Q: The target is a type II toxin-antitoxin system RelE/ParE family toxin from an unclassified Cenarchaeum.

Target sequence: MTSEVKWILVQSRQYEKHRKRYQHDQNVSKTLCERLKSLQDAKDPERLGDIKVGPLNGAYGTRLSKSVRLLFMVDRGAKIIRLLGIGDHKNVYHHD

Starting nanobody, numbered sequentially: EVQLVESGGGLVQAGGSLRLSCVASGILVEFHALAWYRQPPGNERDWVATIYYDVYRYADSVKGRFTVSRDNAKNTLYLQMNSLEPEDTATYYCWDYQDNIWGQGTLVTVSS

Here is the predicted structure of the unmutated complex.
């Protein structure tokens, strides 16, 4: 029968850079912690975000504040959630 | 610069075994989420296995036959492949989740 789902959160290099930008924003940091716990515990983490279209290849975004989003990607095969970035909704898309 | 280099591919009869290696530089395999993917001829890349700290995950199609492991002293990721089937024929790649870096691949051909 199906094993209990346990999602692994993996931080991309770009996510790490973005997280530092918000480390002193108490509301974003608290909400981020809550969202990460929810993602890790979810049966279907995709349902906790809104799918993004275009160059982000099916990434999902979830709100951390009125203007700040967490971008993530779900690898259902590996049961990994790859944290892609944090930022303003117009600036969350990156190409470094 | 992060670099991943696969080796150990070759031609093997069905039922046989191979061990693939992925030597890393610019990262420490101990601290990275690393995966094996494979690309059968004319197809998309398929996930095979992932290792991250003490967590090991496998695709259903290889579970029980393939084992992912690492040697931290050699900074190398391994894929032990047993009971090989012709459907396992593919180019095998290692991949780093944090840096989004792929190796060049190593070809495995399983003959019937």
């Amino acid at each position: 029968m199906t094993s209990e789902v346990k999602w692994i959160l993996v931080q991309s290099r770009q996510y790490e850079k973005h997280r530092k930008r918000y480390q002193h924003d108490q509301n974003v940091s608290k909400t981020l912690c809550e969202r990460l716990k929810s993602l890790q515990d979810a049966k279907d983490p995709e349902r906790l975000g809104d799918i993004k279209v275009g160059p982000l290849n099916g990434a999902y975004g979830t709100r951390l504040s009125k203007s700040v989003r967490l971008l993530f990607m779900v690898d259902r095969g590996a049961k990994i959630i790859r944290l892609l970035g944090i930022g303003d909704h117009k600036n969350v898309y990156h190409h470094d | 610069e992060v670099q991943l280099v696969e080796s150990g591919g070759g031609l093997v009869q069905a039922g046989g075994s191979l061990r693939l290696s992925c030597v890393a530089s610019g990262i420490l395999v101990e601290f990275h989420a690393l995966a094996w993917y494979r690309q059968p001829p004319g197809n998309e890349r398929d996930w095979v296995a992932t290792i991250y700290y003490d967590v090991y995950r496998y695709a259903d199609s290889v579970k029980g036959r393939f084992t992912v492991s690492r040697d931290n002293a050699k900074n190398t990721l391994y894929l032990q492949m047993n009971s090989l089937e012709p459907e396992d024929t593919a180019t095998y790649y290692c991949w780093d989740y944090q840096d989004n870096i792929w190796g060049q691949g190593t070809l495995v051909t399983v003959s019937s």

A: Every structure and binding effect here is computed, and none has been measured.

Q: What happens to binding with glutamate in place of the binder's Arg57, in CDR2?

A: It likely falls sharply. The arginine hydrogen-bonds to the target's backbone at Lys6, Ala78 and Lys79 and lies against Ile8. Glutamate cannot donate those bonds, and no reliable bound arrangement emerges. The starting design remains the running best.

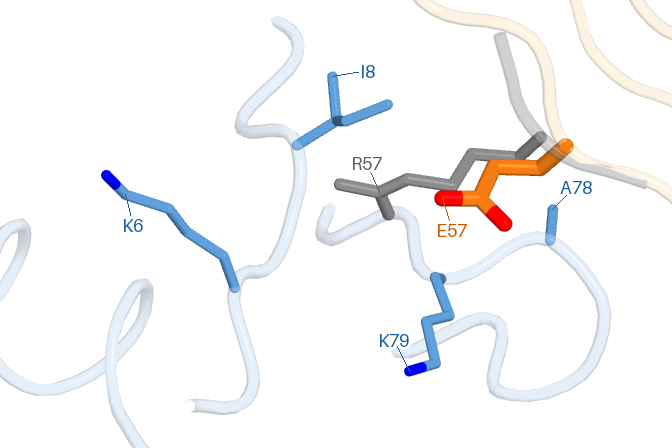
Glutamate in place of binder Arg57 near target Lys6, Ile8, Ala78 and Lys79, with the old side chain gray, the new orange and target residues blue. Throughout, dashed lines are the polar contacts of just the one model drawn; a bond that most other predictions lack is treated as absent in the text.

Q: Is isoleucine in place of Val55, with proline in place of Asn100, a stronger binder, a weaker one or no change?

A: A weaker binder is predicted, so both are dropped. Position 55 still meets the target's Ile8, and position 100 still only grazes its Arg82. The binder's Tyr97 loses a backbone hydrogen bond to Arg82. Proline may constrain CDR3, but neither replacement is isolated.

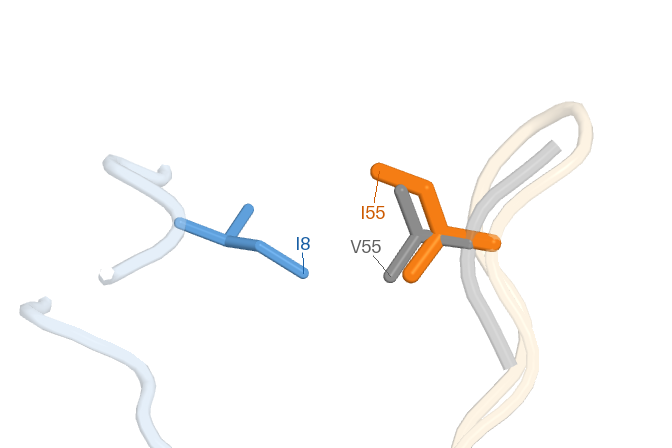
Isoleucine in place of binder Val55, with target Ile8.

Q: What does glutamine in place of Trp95, in CDR3, do to the strength of the complex?

A: It is predicted to weaken it greatly. Tryptophan rests against the target's Arg82, while the glutamine variant has no dependable placement. Arginine's flat guanidinium group pairs well with aromatic rings, which may be what is missing. Tryptophan stays.

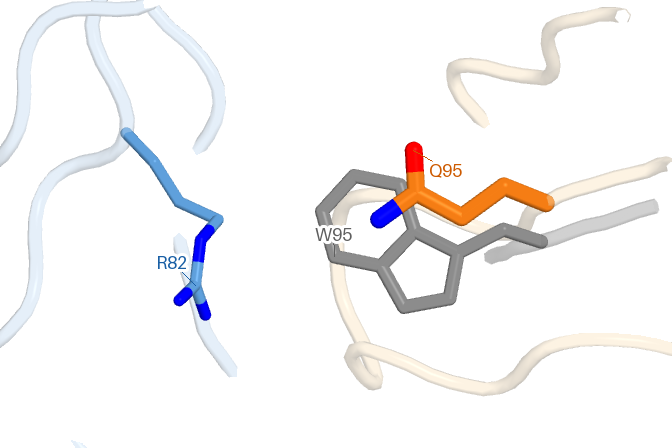
Glutamine in place of binder Trp95, with target Arg82.

Q: Could phenylalanine in place of Trp95 cost the binder some grip?

A: No, the predicted grip tightens, making this the running best. The smaller ring keeps contact with the target's Arg82 and seems to let CDR3 resettle. The binder's Tyr97 gains contact with target Asp75, and its Asn100 hydrogen-bonds to Arg82. Backbone hydrogen bonds from binder Tyr97 to Arg82 and from binder Gln98 to target Arg13 are lost.

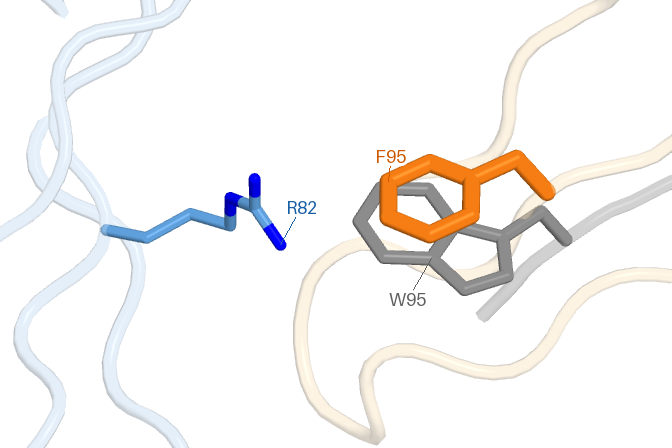
Phenylalanine in place of binder Trp95, with target Arg82.

Q: How does tryptophan in place of Tyr97 affect the bound state?

A: It is greatly destabilised in the prediction, so tyrosine stays. Tyrosine sits against the target's Asp75, Ile80 and Arg82, and tryptophan keeps these and adds Ala78. The contacts don't explain the loss, though the larger ring may fit awkwardly.

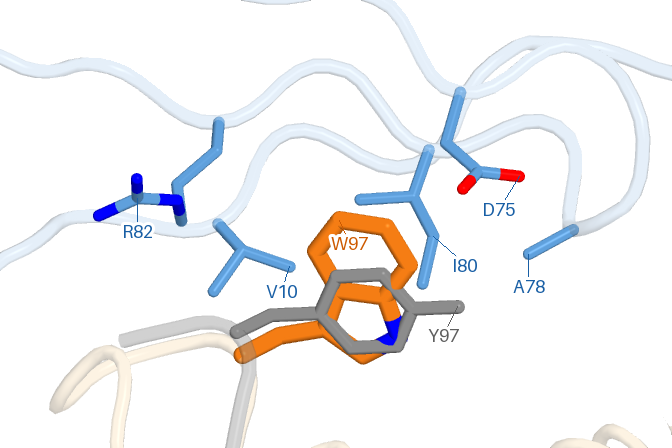
Tryptophan in place of binder Tyr97, with target Val10, Asp75, Ala78, Ile80 and Arg82.

Q: Would binding be better or worse with asparagine in place of Gln98 and serine in place of Asn100?

A: Better, as modelled, and the pair joins the running best. The shorter Asn98 keeps contact with the target's Val10 and adds a hydrogen bond to its Gln11 backbone. Ser100 preserves the hydrogen bond to target Arg82. The new bond could explain the gain, but the replacements come together, so neither can take sole credit.

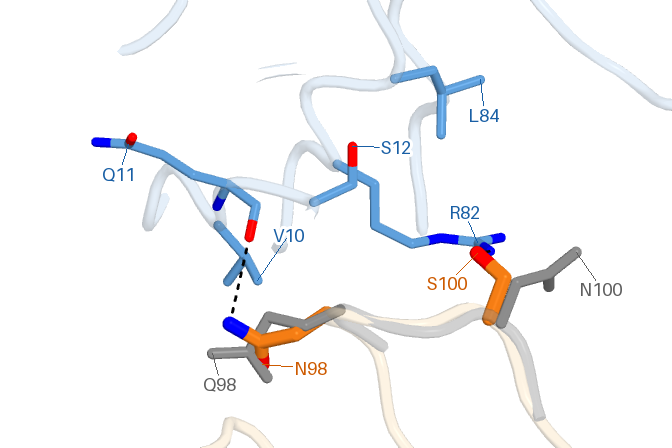
Asparagine in place of binder Gln98 and serine in place of Asn100, with target Val10, Gln11, Ser12, Arg82 and Leu84.

Q: What happens to binding with threonine in place of Val55, in CDR2?

A: It likely stays put. Valine leans on the target's Ile8, whereas the similarly shaped but more polar threonine only brushes it. That contact seems to matter little, and valine is retained.

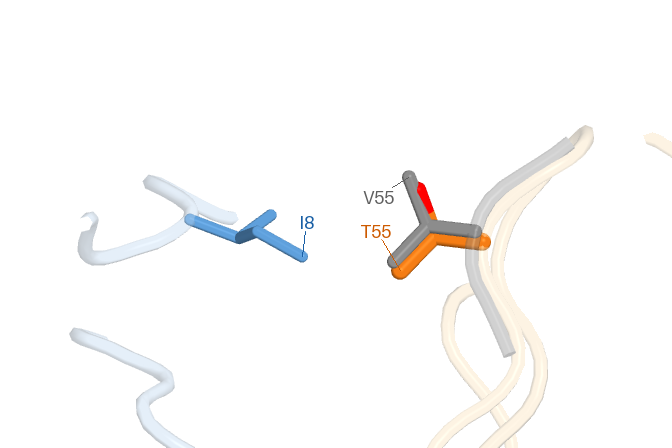
Threonine in place of binder Val55, with target Ile8.

Q: How would you sort lysine in place of Arg57 plus glycine in place of Asp99: stronger, weaker or unchanged?

A: Weaker, by prediction, and neither is kept. Lysine retains the backbone hydrogen bond to the target's Ala78 but loses those to Lys6 and Lys79, along with the Ile8 contact. Glycine gives up the CDR3 salt bridge to target Arg13. Either loss could be responsible.

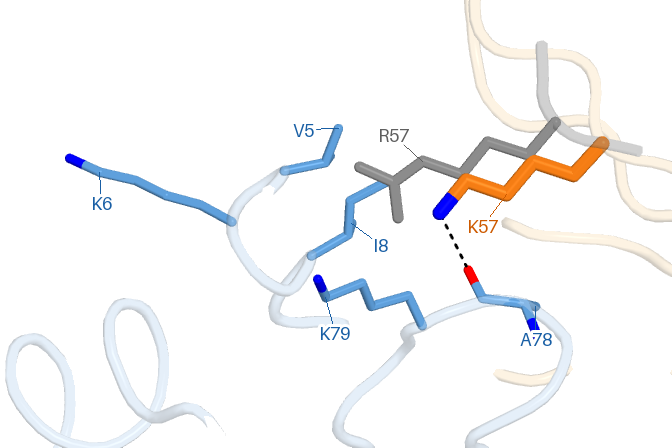
Lysine in place of binder Arg57, with target Val5, Lys6, Ile8, Ala78 and Lys79.

Q: What do isoleucine in place of Thr50 and tryptophan in place of Asn98 do to the complex?

A: They are expected to weaken it greatly, and both are discarded. In CDR2, threonine skims the target's Ala78 and Ile80, while isoleucine settles against Ile80. Tryptophan trades asparagine's Val10 contact and Gln11 hydrogen bond for contact with target Gln11, Ser12, Arg13 and Glu16, plus a backbone bond to Arg13. The binder's Tyr97 gains target Val10 and loses Asp75. CDR3 may be displaced, though the blame cannot be divided.

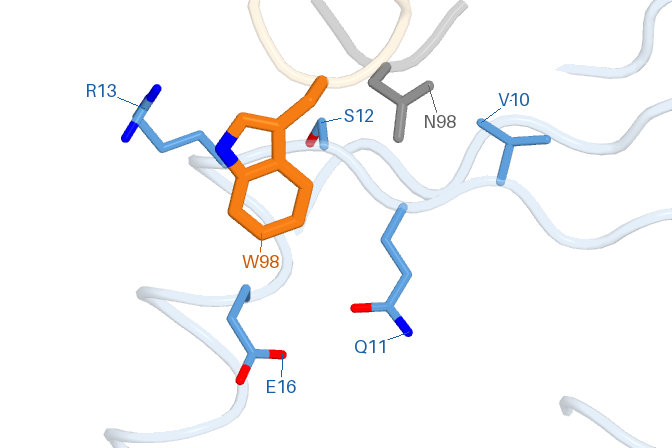
Tryptophan in place of binder Asn98, with target Val10, Gln11, Ser12, Arg13 and Glu16.

Q: Could asparagine in place of Asp99, with alanine in place of Ser100, loosen the grip?

A: Yes, the predicted grip loosens greatly, so the running best stands. Neutral asparagine loses the salt bridge to the target's Arg13, and alanine has no hydroxyl to bond with its Arg82. The binder's Phe95 and Tyr97 also lose contact with Arg82. A hydrogen bond gained between framework Tyr37 and target Asp75 apparently cannot compensate.

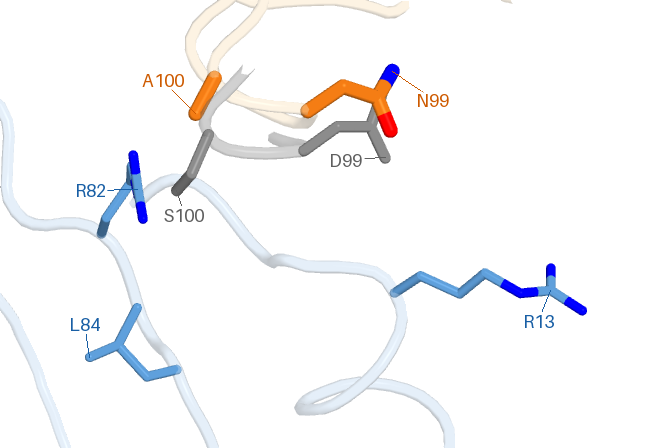
Asparagine in place of binder Asp99 and alanine in place of Ser100, with target Arg13, Arg82 and Leu84.

Q: How would you characterise the bound state with serine in place of Thr50 and methionine in place of Tyr52?

A: It is predicted to be strongly destabilised, and neither carries forward. Serine loses threonine's faint contact with the target's Ile80 and only skims Ala78. Methionine keeps tyrosine's contact with target Ile8 and adds Ile80. Losing a rigid ring or a methyl group might hurt, but the contacts don't settle it.

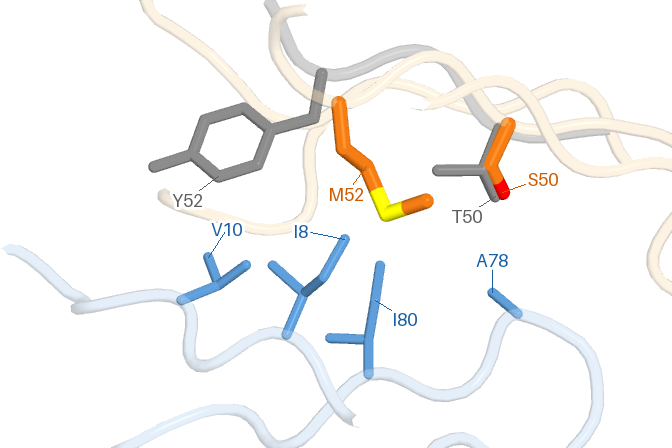
Serine in place of binder Thr50 and methionine in place of Tyr52, with target Ile8, Val10, Ala78 and Ile80.

Q: Would the binder do better or worse with leucine in place of Thr50?

A: Better, the prediction says, and this step becomes the running best. Threonine hardly reaches the target's Ala78 and Ile80, but leucine nestles against both. A longer, nonpolar side chain probably fills the space over this hydrophobic patch.

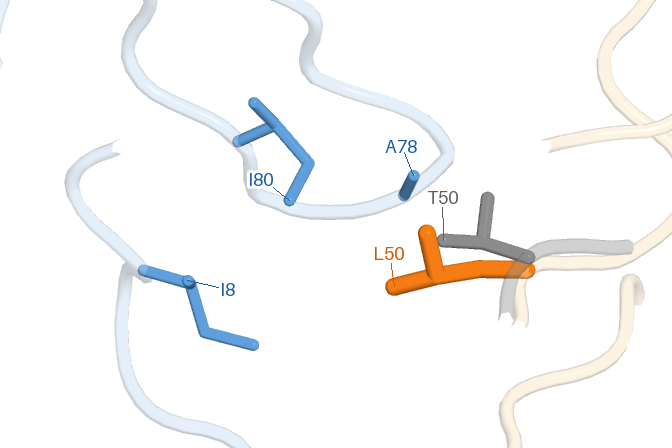
Leucine in place of binder Thr50, with target Ile8, Ala78 and Ile80.

Q: What happens to binding with serine in place of Asn98?

A: It likely goes down, so asparagine stays. Serine only brushes the target from Val10 to Arg13, losing the firm Val10 contact and the hydrogen bond to the Gln11 backbone. The binder's Val55 also loses target Ile8. Serine seems too short to do asparagine's job.

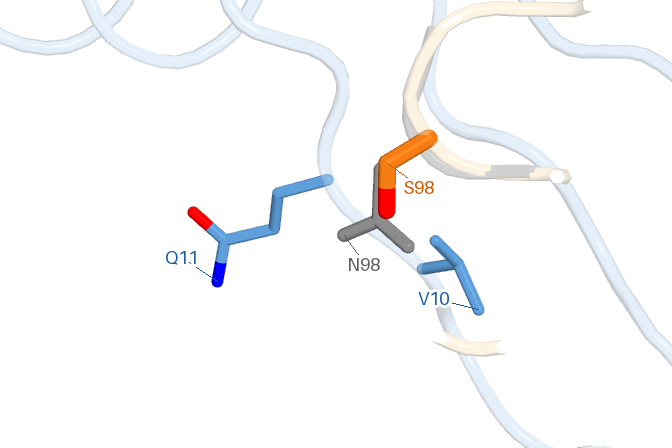
Serine in place of binder Asn98, with target Val10 and Gln11.

Q: Which bin takes phenylalanine in place of Tyr97: stronger, weaker or no change?

A: No change is predicted, and tyrosine is retained. Phenylalanine keeps the contacts with the target's Asp75, Ile80 and Arg82 and adds Ala78. The hydroxyl appears dispensable. Since tryptophan reaches the same residues and fares far worse, ring size probably matters more.

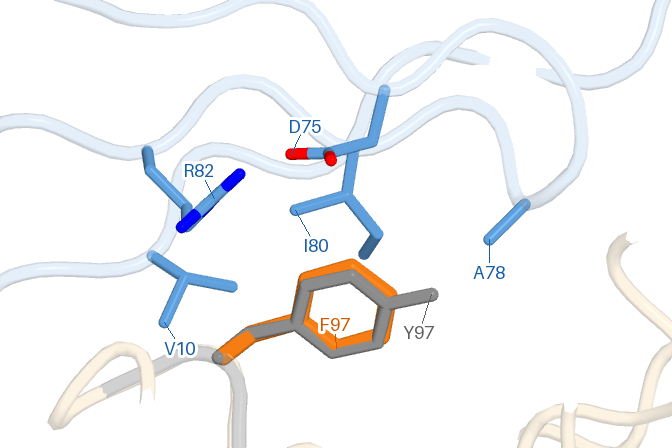
Phenylalanine in place of binder Tyr97, with target Val10, Asp75, Ala78, Ile80 and Arg82.

Q: What does tyrosine in place of Leu50 do to the strength of the complex?

A: It weakens it greatly in the model, so leucine stays. Tyrosine keeps the target's Ala78 and Ile80 and extends to Ile8, but the binder's Arg57 loses its hydrogen bond to the target's Lys79 backbone. The ring may crowd that arginine.

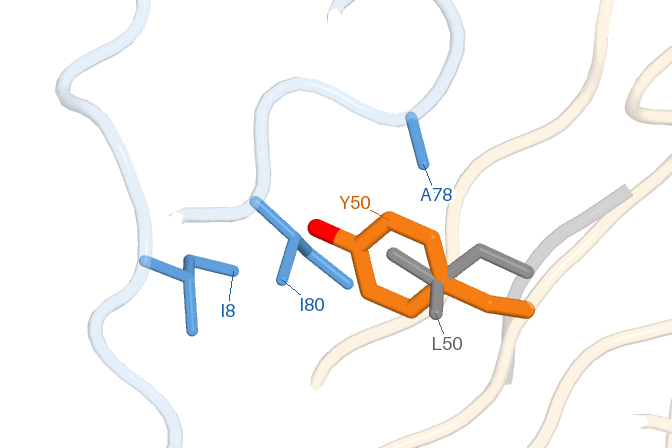
Tyrosine in place of binder Leu50, with target Ile8, Ala78 and Ile80.

Q: Could valine in place of Arg57 cost the binder some grip?

A: Yes, a great deal of predicted grip, and arginine is kept. It lies along the target's Val5 and Ile8 while bonding to the backbone of Lys6, Ala78 and Lys79. With valine, no trustworthy complex emerges. Like the glutamate result, this suggests the position needs reach and hydrogen-bond donors.

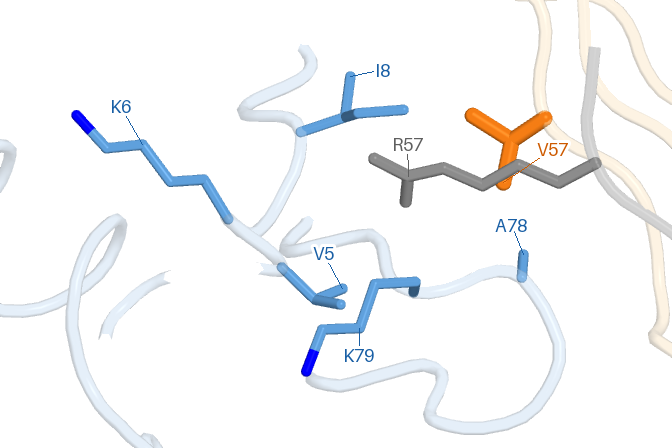
Valine in place of binder Arg57, with target Val5, Lys6, Ile8, Ala78 and Lys79.

Q: What is the impact on the bound state of isoleucine in place of Leu50?

A: The modelled bound state is destabilised, and leucine remains. Isoleucine holds the target's Ile80 but loses Ala78. The two side chains are the same size, so branching nearer the backbone probably suits this patch less well.

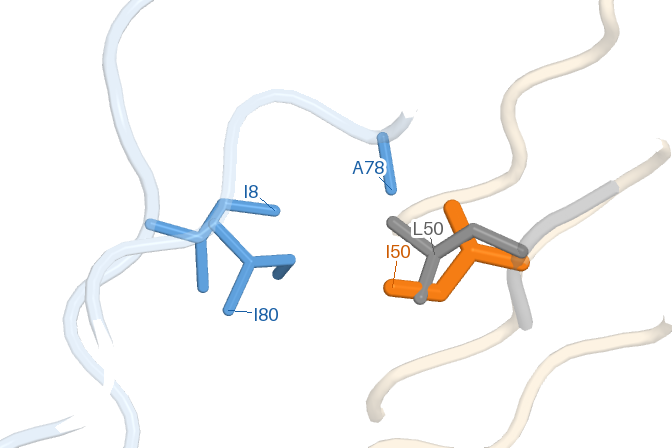
Isoleucine in place of binder Leu50, with target Ile8, Ala78 and Ile80.

Q: Would binding be better or worse with glutamate in place of Asp99?

A: Neither, it is expected to be similar. Both form the salt bridge with the target's Arg13, suggesting that charge matters more than length. Aspartate stays in the running best.

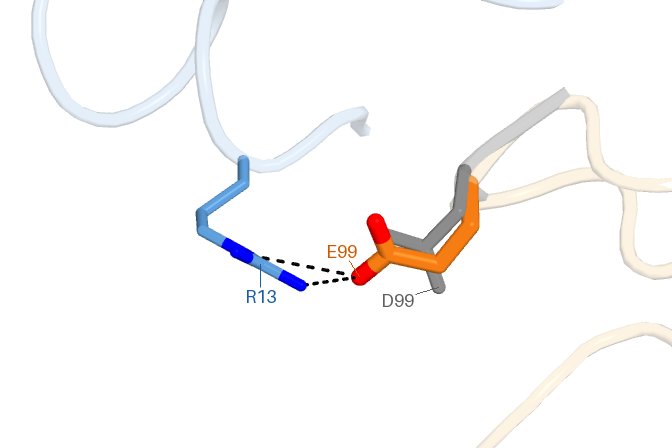
Glutamate in place of binder Asp99, with target Arg13.

Q: What happens to binding with histidine in place of Leu50?

A: It likely drops steeply, so leucine is kept. Histidine still meets the target's Ala78 and Ile80, but the binder's Arg57 loses target Val5 and its bond to the Lys6 backbone. Binder Val55 loses target Ile8, while binder Tyr97 gains target Val10. As with tyrosine, a ring here seems to disturb Arg57.

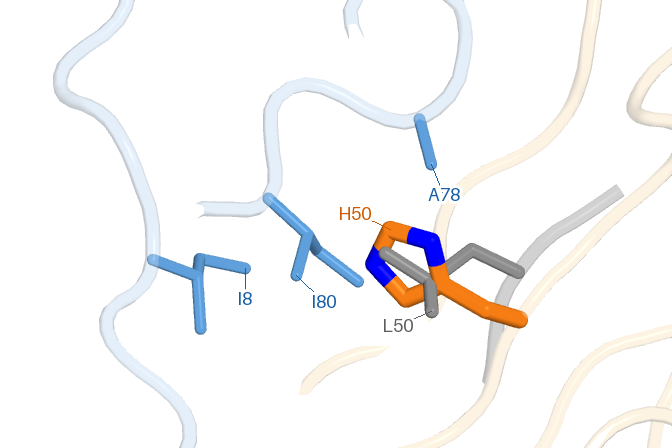
Histidine in place of binder Leu50, with target Ile8, Ala78 and Ile80.

Q: Which design is best overall?

A: The one with leucine in place of Thr50, phenylalanine in place of Trp95, asparagine in place of Gln98 and serine in place of Asn100. It is predicted to bind far better than the start, with a confidently modelled interface.

Final sequence: EVQLVESGGGLVQAGGSLRLSCVASGILVEFHALAWYRQPPGNERDWVALIYYDVYRYADSVKGRFTVSRDNAKNTLYLQMNSLEPEDTATYYCFDYNDSIWGQGTLVTVSS

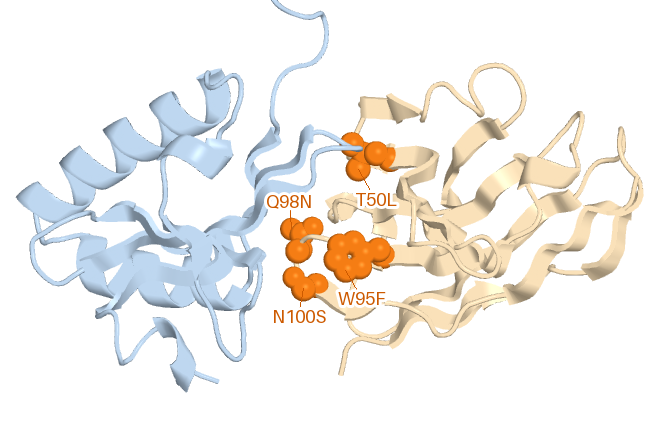
The whole final complex, with the target pale blue, the binder pale orange and side chains that differ from the start as orange spheres.

Q: What does this target want from a binder?

A: In CDR2, the predictions favor arginine at 57 to bond with the target's backbone at Lys6, Ala78 and Lys79, and leucine at 50 to cover Ala78 and Ile80. The binder's Tyr52 and Val55 meet target Ile8, its Ala33 meets Val10, and its Trp47 meets Gly77 and Ala78.

In CDR3, they favor phenylalanine at 95 against the target's Arg82, and tyrosine or phenylalanine at 97 over Asp75, Ile80 and Arg82. Asparagine at 98 reaches the target's Gln11 backbone, and either acidic residue at 99 pairs with its Arg13. Serine at 100 bonds to Arg82, though its own contribution is never isolated.

They argue against replacing Arg57, tyrosine, histidine or isoleucine at 50, glutamine at 95, tryptophan at 97, serine at 98, and probably losing the charge at 99. Larger side chains that touch more of the target repeatedly fare worse than ones that fit and leave neighbouring hydrogen bonds intact.